The target was the gamma subunit of sarcosine oxidase from Hyphomicrobiales.

Target sequence: MRSNALSPMRSSGTTAASATTLSILPDAAKLVFRGKTEAIEAAGAHFGVKPSLEACRFAAVGGRSVYWLGPDEWLFQAVNEDPIEVFGGMSVALQAQACSLVDVSHRSDGIAVAGPTAALVLNHGCPLDLSLKAFPVGMCTRTVLGKASLLLSRSEEHVFHVDVWRSFAPYVWQFLDEARSLS

Starting binder sequence: GLPFPPGATEEELLEILEARLEEMRANRAPPSAMIELYYEFRAEFRKKHYSTDPALELLQRFLAEQ

The predicted pose of the binder on its target:
């Protein structure tokens, strides 16, 4: 969900932080996969999304997405799908492959950070250069926001998604909420 | 976590969630507390195989009013 910027433009002594919207992303089946190229290609074929072998990229088809996390590690996400069914189907499809698959649906949650000031707000606690040149649409990477380790992705020019352990989601929300009010 | 009424329907759980979010808003509870409450209800919705979207819609409404 996006909201209008609530802070009007101000003199140089104030910020436009209200131009950033925060929302909790829908529930999703989430699986962490580890394996080599043959296995990840089989996983993607079953899942219906071709996994990126290019570092720090993600791919999406409809409500399903696959994020590169490392040379042998990917996050599979299926919005509003039953984790038991997704995990079960993937496990059957991969039973002949040397890989691991872990259901993290109950431990991982997403926050969307959207608006023309989203990168600025995130930079209060995230050390990365978040300009479009340095962090283009379709990029994802592991990073931090304050005390929280998380996966950061850019789905649109002004939309970032944060995927974080559920126990850190309230902390991340509060951090970003305070940052957008200060910026 | 709060215990849920045994045998509560989806509609009853949503009514309870809304009432508790309203109480939190009236008491000026921080958004992080509303999010934690939503996660407790979401876990119950998952257990009962209810869609979690209506609970999320309630949370988002209350967060937007902050």
């Amino acid at each position: 969900m996006r909201s209008n910027a609530l802070s009007p433009m101000r003199s140089s002594g104030t910020t436009a932080a209200s131009a950033t919207t925060l929302s909790i992303l829908p529930d999703a089946a989430k699986l962490v996969f580890r394996g080599k190229t043959e296995a990840i290609e089989a996983a993607g074929a079953h899942f219906g999304v071709k996994p990126s072998l290019e570092a720090c990229r993600f791919a999406a088809v409809g409500g399903r997405s696959v994020y590169w996390l490392g040379p042998d590690e990917w996050l599979f996400q299926a919005v509003n799908e039953d984790p038991i069914e997704v995990f079960g189907g993937m496990s059957v499809a991969l039973q002949a492959q040397a890989c691991s698959l872990v259901d993290v649906s109950h431990r991982s949650d997403g926050i969307a950070v959207a608006g023309p000031t989203a990168a600025l707000v995130l930079n209060h606690g995230c050390p990365l250069d978040l300009s479009l040149k340095a962090f283009p649409v379709g990029m994802c990477t592991r990073t931090v926001l304050g005390k929280a380790s998380l996966l950061l992705s850019r789905s649109e020019e002004h939309v970032f998604h944060v995927d974080v352990w559920r126990s850190f989601a309230p902390y991340v929300w509060q951090f970003l909420d305070e940052a957008r009010s200060l910026s | 976590g709060l215990p849920f009424p045994p045998g509560a329907t989806e509609e009853e759980l949503l009514e309870i969630l809304e009432a508790r979010l309203e109480e939190m808003r009236a008491n000026r509870a921080p958004p992080s507390a509303m999010i934690e409450l939503y996660y407790e209800f979401r876990a119950e919705f998952r257990k009962k195989h209810y869609s979690t979207d209506p609970a999320l819609e309630l949370l988002q409404r209350f967060l937007a009013e902050q």

All structures and binding effects described here were predicted by computation, and none was measured.

The first variant changed the binder's serine 32 to isoleucine, in helix 2, and leucine 63 to histidine, in helix 3. The model expected binding to hold at about the level of the starting design, which served as the reference. Ser32 had rested against the target's Pro170, and the larger isoleucine reached Trp173 as well. His63 lay against that same tryptophan, as the leucine had. Small contacts were gained and lost elsewhere, with no net benefit, and neither mutation was kept.

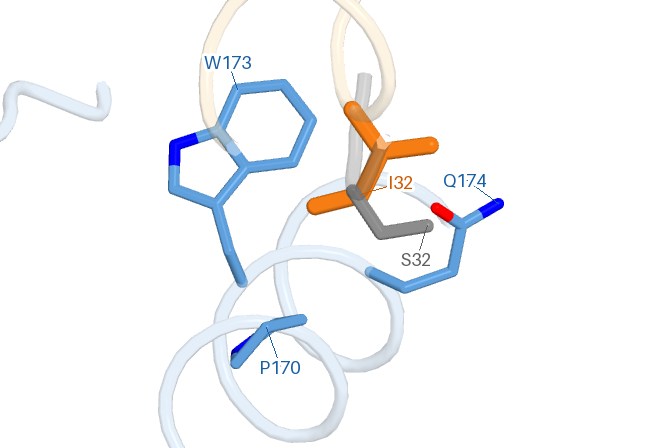
Serine 32 to isoleucine near the target's Pro170, Trp173 and Gln174, with the old side chain in gray, the new one in orange and target residues in blue. Each close-up shows one of several predicted models, with close polar atoms joined by dashes; the text follows the consensus of the predictions, so the two can differ.

With isoleucine 35 changed to valine and tyrosine 39 to tryptophan, both in helix 2, predicted affinity fell far below the reference. Ile35 had touched the target's Ile24 and Trp173, while Tyr39 had lain across Asp109, Arg166, Ala169 and Pro170. The variant could not be placed reliably on the target. A shorter side chain may have left a gap, or a larger ring may have crowded the site, but the pairing did not separate these possibilities.

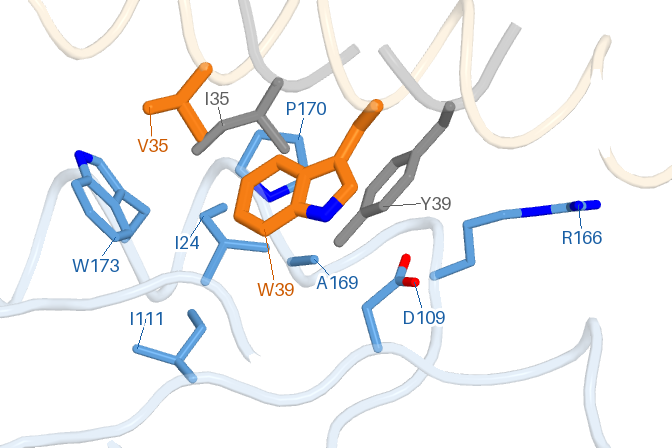
Tyrosine 39 to tryptophan and isoleucine 35 to valine, with target residues including Ile24, Asp109, Arg166 and Trp173.

The binder bearing tyrosine 39 to methionine and threonine 52 to tyrosine was predicted to hold the target far less well than the reference. Methionine replaced a flat, rigid ring with a flexible chain. In helix 3, tyrosine added bulk where Thr52 had only grazed the target's Asp27 and Asn80. No dependable complex emerged to show which mutation did the harm.

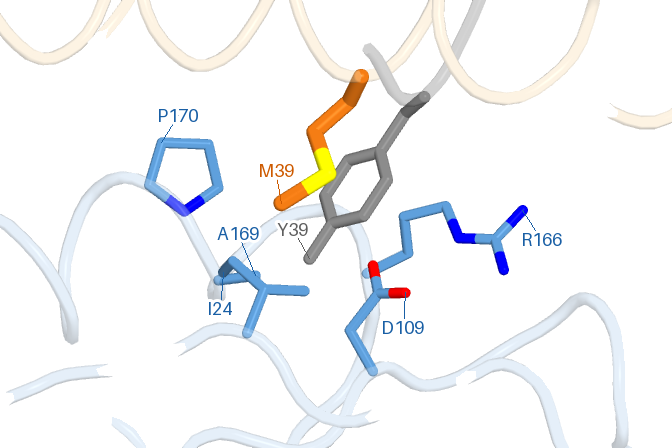
Tyrosine 39 to methionine, with the target's Ile24, Asp109, Arg166, Ala169 and Pro170.

For tyrosine 39 to histidine together with alanine 64 to glutamate, the model expected binding to fall. His39 formed a hydrogen bond to the target's Asp109 and stayed against Arg166, but the smaller ring no longer reached Ala169 or Pro170. The binder's Arg42 also lost its salt bridge to the target's Asp27. Position 64, in helix 3, made no lasting contact in either form, so the histidine was the likelier cause, although it was not tested alone.

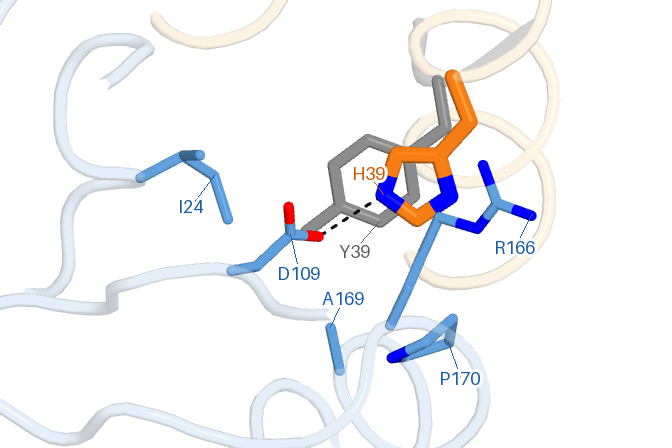
Tyrosine 39 to histidine, with the target's Ile24, Asp109, Arg166, Ala169 and Pro170.

When isoleucine 35 alone was changed to glutamate, computed affinity dropped far below the reference. The isoleucine had sat against the target's nonpolar Ile24 and Trp173, and without it the model found no convincing arrangement of the two proteins. Stripping water from a carboxylate is costly unless polar partners replace it, and this patch probably offered none.

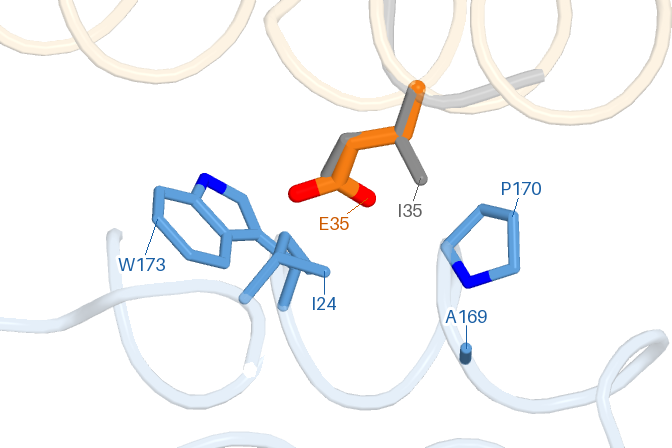
Isoleucine 35 to glutamate, with the variant laid onto the earlier design's pose beside the target's Ile24, Ala169, Pro170 and Trp173.

The binder carrying alanine 43 to aspartate, in helix 2, and aspartate 53 to glutamate, in helix 3, was predicted to bind more tightly than the reference. Ala43 had made no persistent contact, whereas Asp43 formed a salt bridge with the target's Arg166. That arginine lay close to the binder's own Arg42, so a negative charge plausibly eased the repulsion between them. Glu53 kept the hydrogen bond to the target's Asn80, and its longer chain also leaned against that residue. Either mutation could have contributed, and both were carried into the new reference.

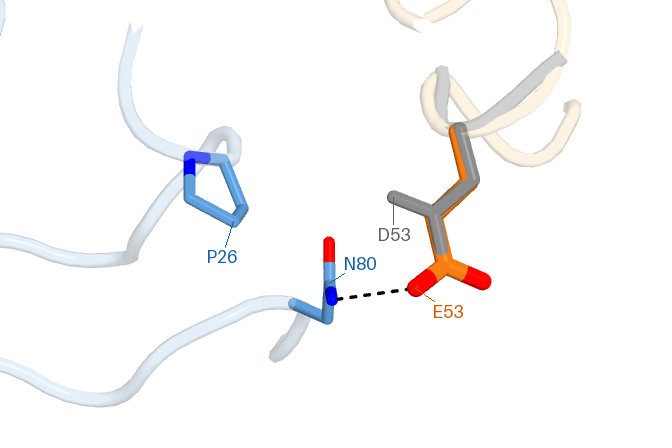
Aspartate 53 to glutamate, with the target's Pro26 and Asn80.

For isoleucine 35 to valine, now made alone, the model expected weaker binding. Valine still touched the target's Ile24 and Trp173, but the binder's Tyr39 lost contact with Arg166. Having one carbon fewer, valine probably filled the space less snugly, and a new hydrogen bond from the binder's Ser32 to the target's Gln174 did not make up the difference.

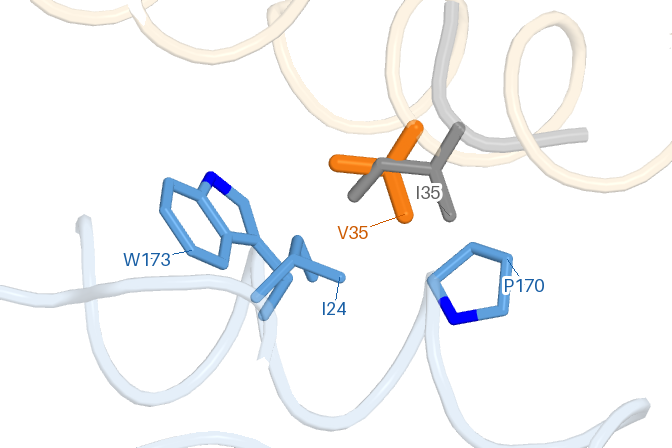
Isoleucine 35 to valine, with the target's Ile24, Pro170 and Trp173.

Changing arginine 42 to histidine, in helix 2, brought a decline in predicted affinity from the reference. Arg42 had formed salt bridges with the target's Asp27 and Asp109. The shorter, largely neutral histidine touched and hydrogen-bonded to Asp27 but did not reach Asp109, and the binder's Arg46 lost its own salt bridge to Asp27. Removing a positive charge from beside the target's Arg166 apparently did not repay the loss of these ion pairs.

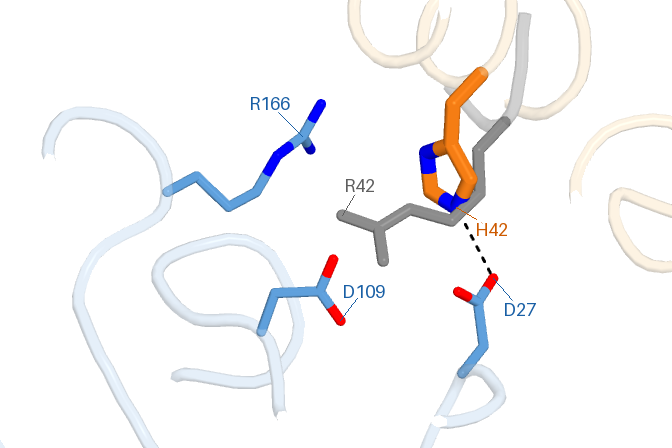
Arginine 42 to histidine, with the target's Asp27, Asp109 and Arg166.

The binder with tyrosine 39 changed to aspartate and leucine 56 to valine was modelled as binding far more weakly than the reference. Asp39 stayed against the target's Arg166, with a hydrogen bond involving the backbone, but it lost Ala169 and brought a negative charge close to Asp109. In helix 3, Leu56 had rested on the target's Ile24 and Pro26, while valine only brushed that stretch. Charge repulsion and looser packing may both have mattered.

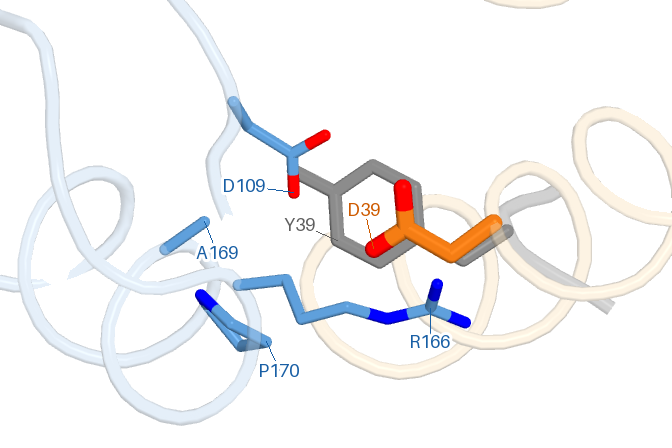
Tyrosine 39 to aspartate, with the target's Asp109, Arg166, Ala169 and Pro170.

For glutamate 53 to serine with leucine 63 to asparagine, the model expected binding to fall steeply. Ser53 lost the hydrogen bond to the target's Asn80 and hardly reached it. Asn63 made only glancing contact with Trp173, where leucine had supplied a nonpolar surface. The binder also shifted on the target, perhaps because helix 3 had loosened at both ends.

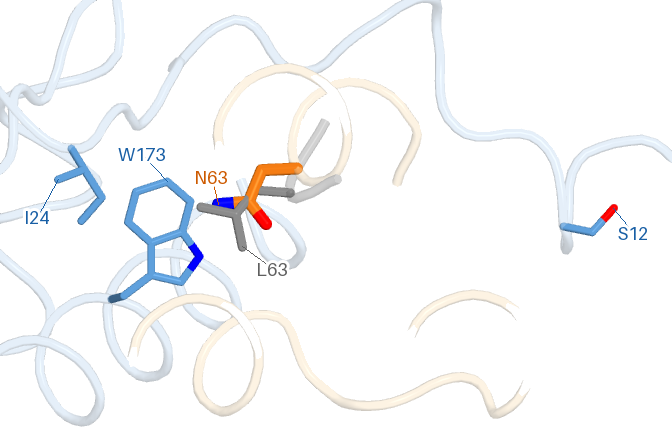
Leucine 63 to asparagine, with the target's Ser12, Ile24 and Trp173.

With arginine 42 changed to lysine and aspartate 43 returned to alanine, predicted affinity lay far below the reference. Lys42 preserved the salt bridges to the target's Asp27 and Asp109, and it remained close to Arg166. Ala43, however, gave up the salt bridge to that arginine. This suggested that the balancing negative charge was valuable, though lysine, with fewer hydrogen-bond donors than arginine, might also have been a poorer partner for the aspartates.

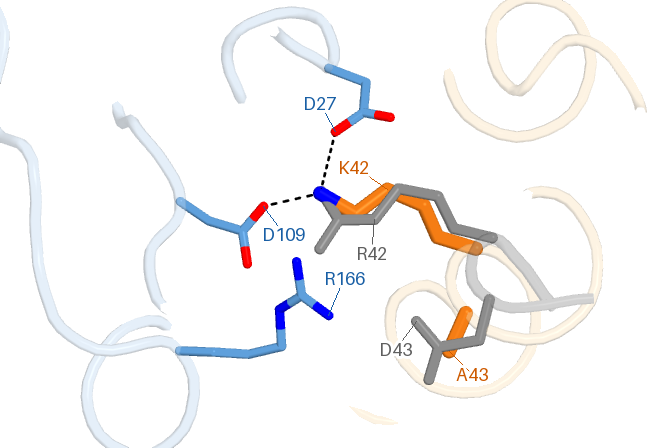
Arginine 42 to lysine and aspartate 43 to alanine, with the target's Asp27, Asp109 and Arg166.

The binder bearing only tyrosine 39 to asparagine was expected to grip the target far less firmly than the reference. Tyr39 had covered the target's Asp109, Arg166 and Ala169, and the variant yielded no trustworthy complex. Since nothing else had been mutated, the loss belonged to this position, where a small amide probably could not replace the broad face of the ring.

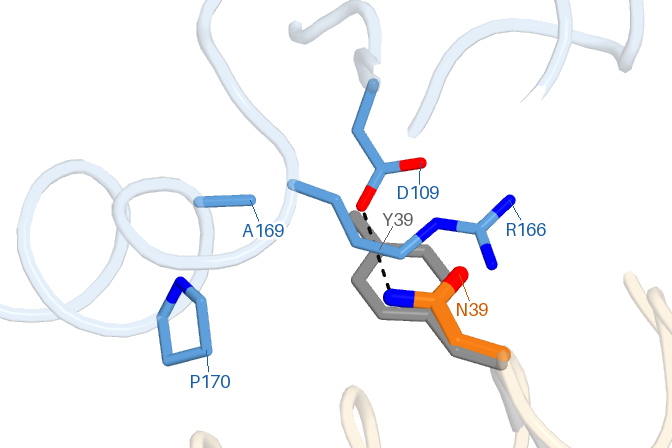
Tyrosine 39 to asparagine, with the target's Asp109, Arg166, Ala169 and Pro170.

For arginine 42 to leucine, the model expected a large fall in binding and could not settle on a position for the binder. Leucine can form neither the arginine's salt bridges to the target's Asp27 and Asp109 nor the hydrogen bond that histidine had offered. It presumably left those carboxylates facing a nonpolar group.

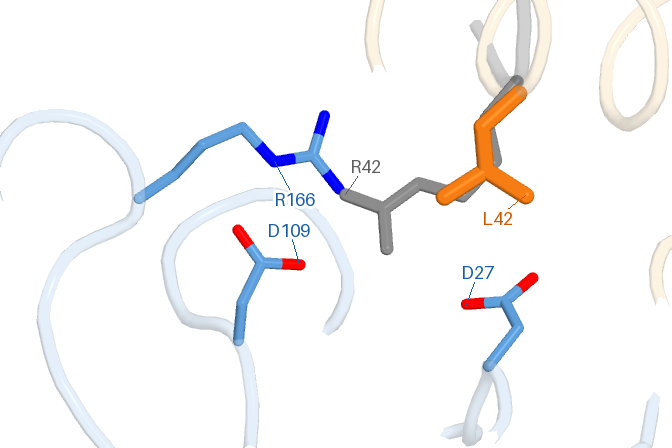
Arginine 42 to leucine, with the target's Asp27, Asp109 and Arg166.

Combining arginine 46 to isoleucine with glutamate 53 to tyrosine lowered computed affinity far beneath the reference. Arg46, in helix 2, had formed a salt bridge with the target's Asp27 and a hydrogen bond to the backbone of Ser105, neither of which an isoleucine side chain can make. Tyrosine put a bulky ring where Glu53 had met the target's Asn80. The modelled complex was too uncertain to apportion the loss.

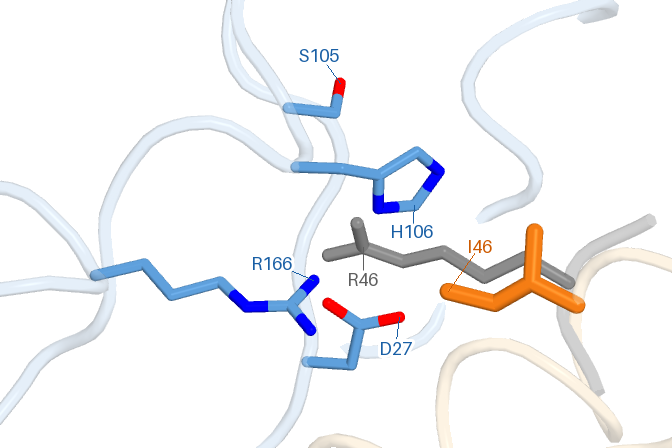
Arginine 46 to isoleucine, with the target's Asp27, Ser105, His106 and Arg166.

The binder with glutamine 60 changed to asparagine, in helix 3, was predicted to bind better than the reference. Gln60 had hydrogen-bonded to the backbone of the target's Ile24. Asn60 retained that bond and also nestled against Ser23 and Ile24, while the binder's Pro31 gained contact with the target's Trp173. The shorter amide may have let the helix sit closer to the target strand. This variant became the reference.

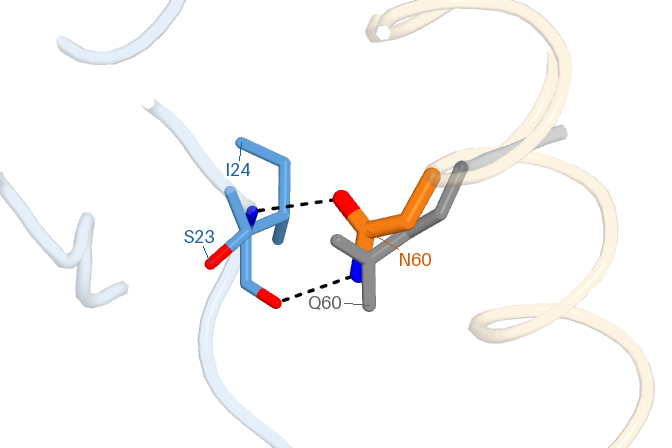
Glutamine 60 to asparagine, with the target's Ser23 and Ile24.

For glutamate 53 to lysine with leucine 59 to valine, both in helix 3, the model expected binding to rise. Lys53 still lay against the target's Asn80 but lacked the hydrogen bond, and Val59 lost the leucine's contact with Ile24. Those losses did not explain the result. However, the binder's Tyr38 now met the target's Ile24, and its Leu56 reached Leu25, which suggested that neighboring side chains had settled into a better fit. Neither mutation was tested alone, and both entered the reference.

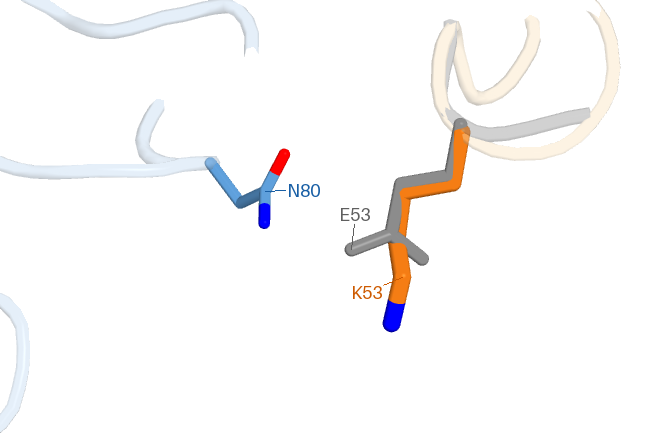
Glutamate 53 to lysine, with the target's Asn80.

With tyrosine 39 changed to leucine, predicted affinity declined from the reference. Leu39 remained against the target's Arg166 and made a hydrogen bond to it involving the backbone, but it no longer touched Asp109 or Ala169. A nonpolar side chain was apparently not enough without the reach and flat shape of tyrosine.

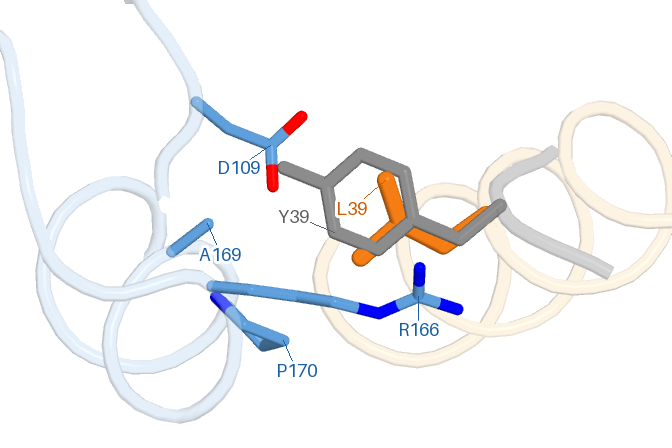
Tyrosine 39 to leucine, with the target's Asp109, Arg166, Ala169 and Pro170.

The binder bearing asparagine 60 to glutamate was predicted to hold the target far less well than the reference. Glu60 still touched the target's Ser23 and hydrogen-bonded to the Ile24 backbone, but no longer nestled against Ile24. The binder's Pro31, Ile35 and Leu56 also lost contact with the target's Trp173, Ile24 and Leu25, respectively. Glutamine, of similar length, had been tolerated, so the charge probably added to the cost of the longer chain.

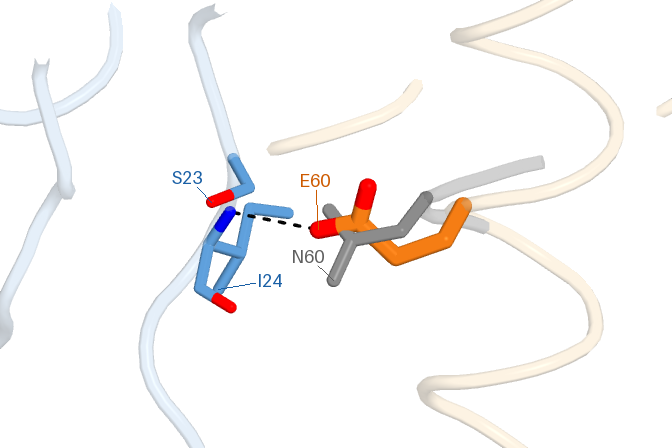
Asparagine 60 to glutamate, with the target's Ser23 and Ile24.

The best design therefore differed from the start by alanine 43 to aspartate, aspartate 53 to lysine (by way of glutamate), leucine 59 to valine and glutamine 60 to asparagine. It was predicted to bind far better than the starting design, and its interface was modelled with confidence.

Final binder sequence: GLPFPPGATEEELLEILEARLEEMRANRAPPSAMIELYYEFRDEFRKKHYSTKPALELVNRFLAEQ

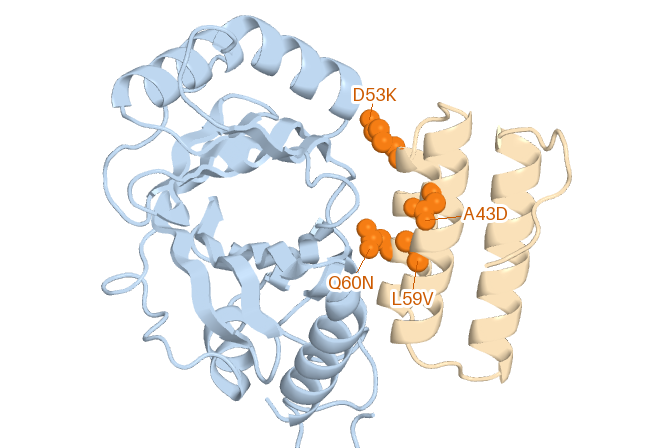
The whole final complex, with the target in pale blue, the binder in pale orange and the side chains that differ from the start as orange spheres.

Taken together, the predictions favored close nonpolar packing beside a balanced set of charges. In the binder's helix 2, they favored isoleucine at 35 against the target's Ile24 and Trp173, and tyrosine at 39 across Asp109, Arg166 and Ala169. Every variant that replaced either residue fared worse. They also favored arginines at 42 and 46, facing the target's Asp109 and Asp27, with aspartate at 43 to pair with Arg166, although the evidence for 43 and 46 came only from paired mutations.

In helix 3, the clearest preference was for a short, neutral amide at 60, hydrogen-bonded to the backbone of the target's Ile24. The best design also retained Leu56 against the target's Ile24 to Pro26 and Leu63 against Trp173. A long side chain of either charge could serve at 53, beside the target's Asn80, and position 59 did not need to touch the target. The predictions argued against acidic residues at 35, 39 or 60, against trimming the side chains at 35 and 39, and against removing the positive charge that faced the target's aspartates.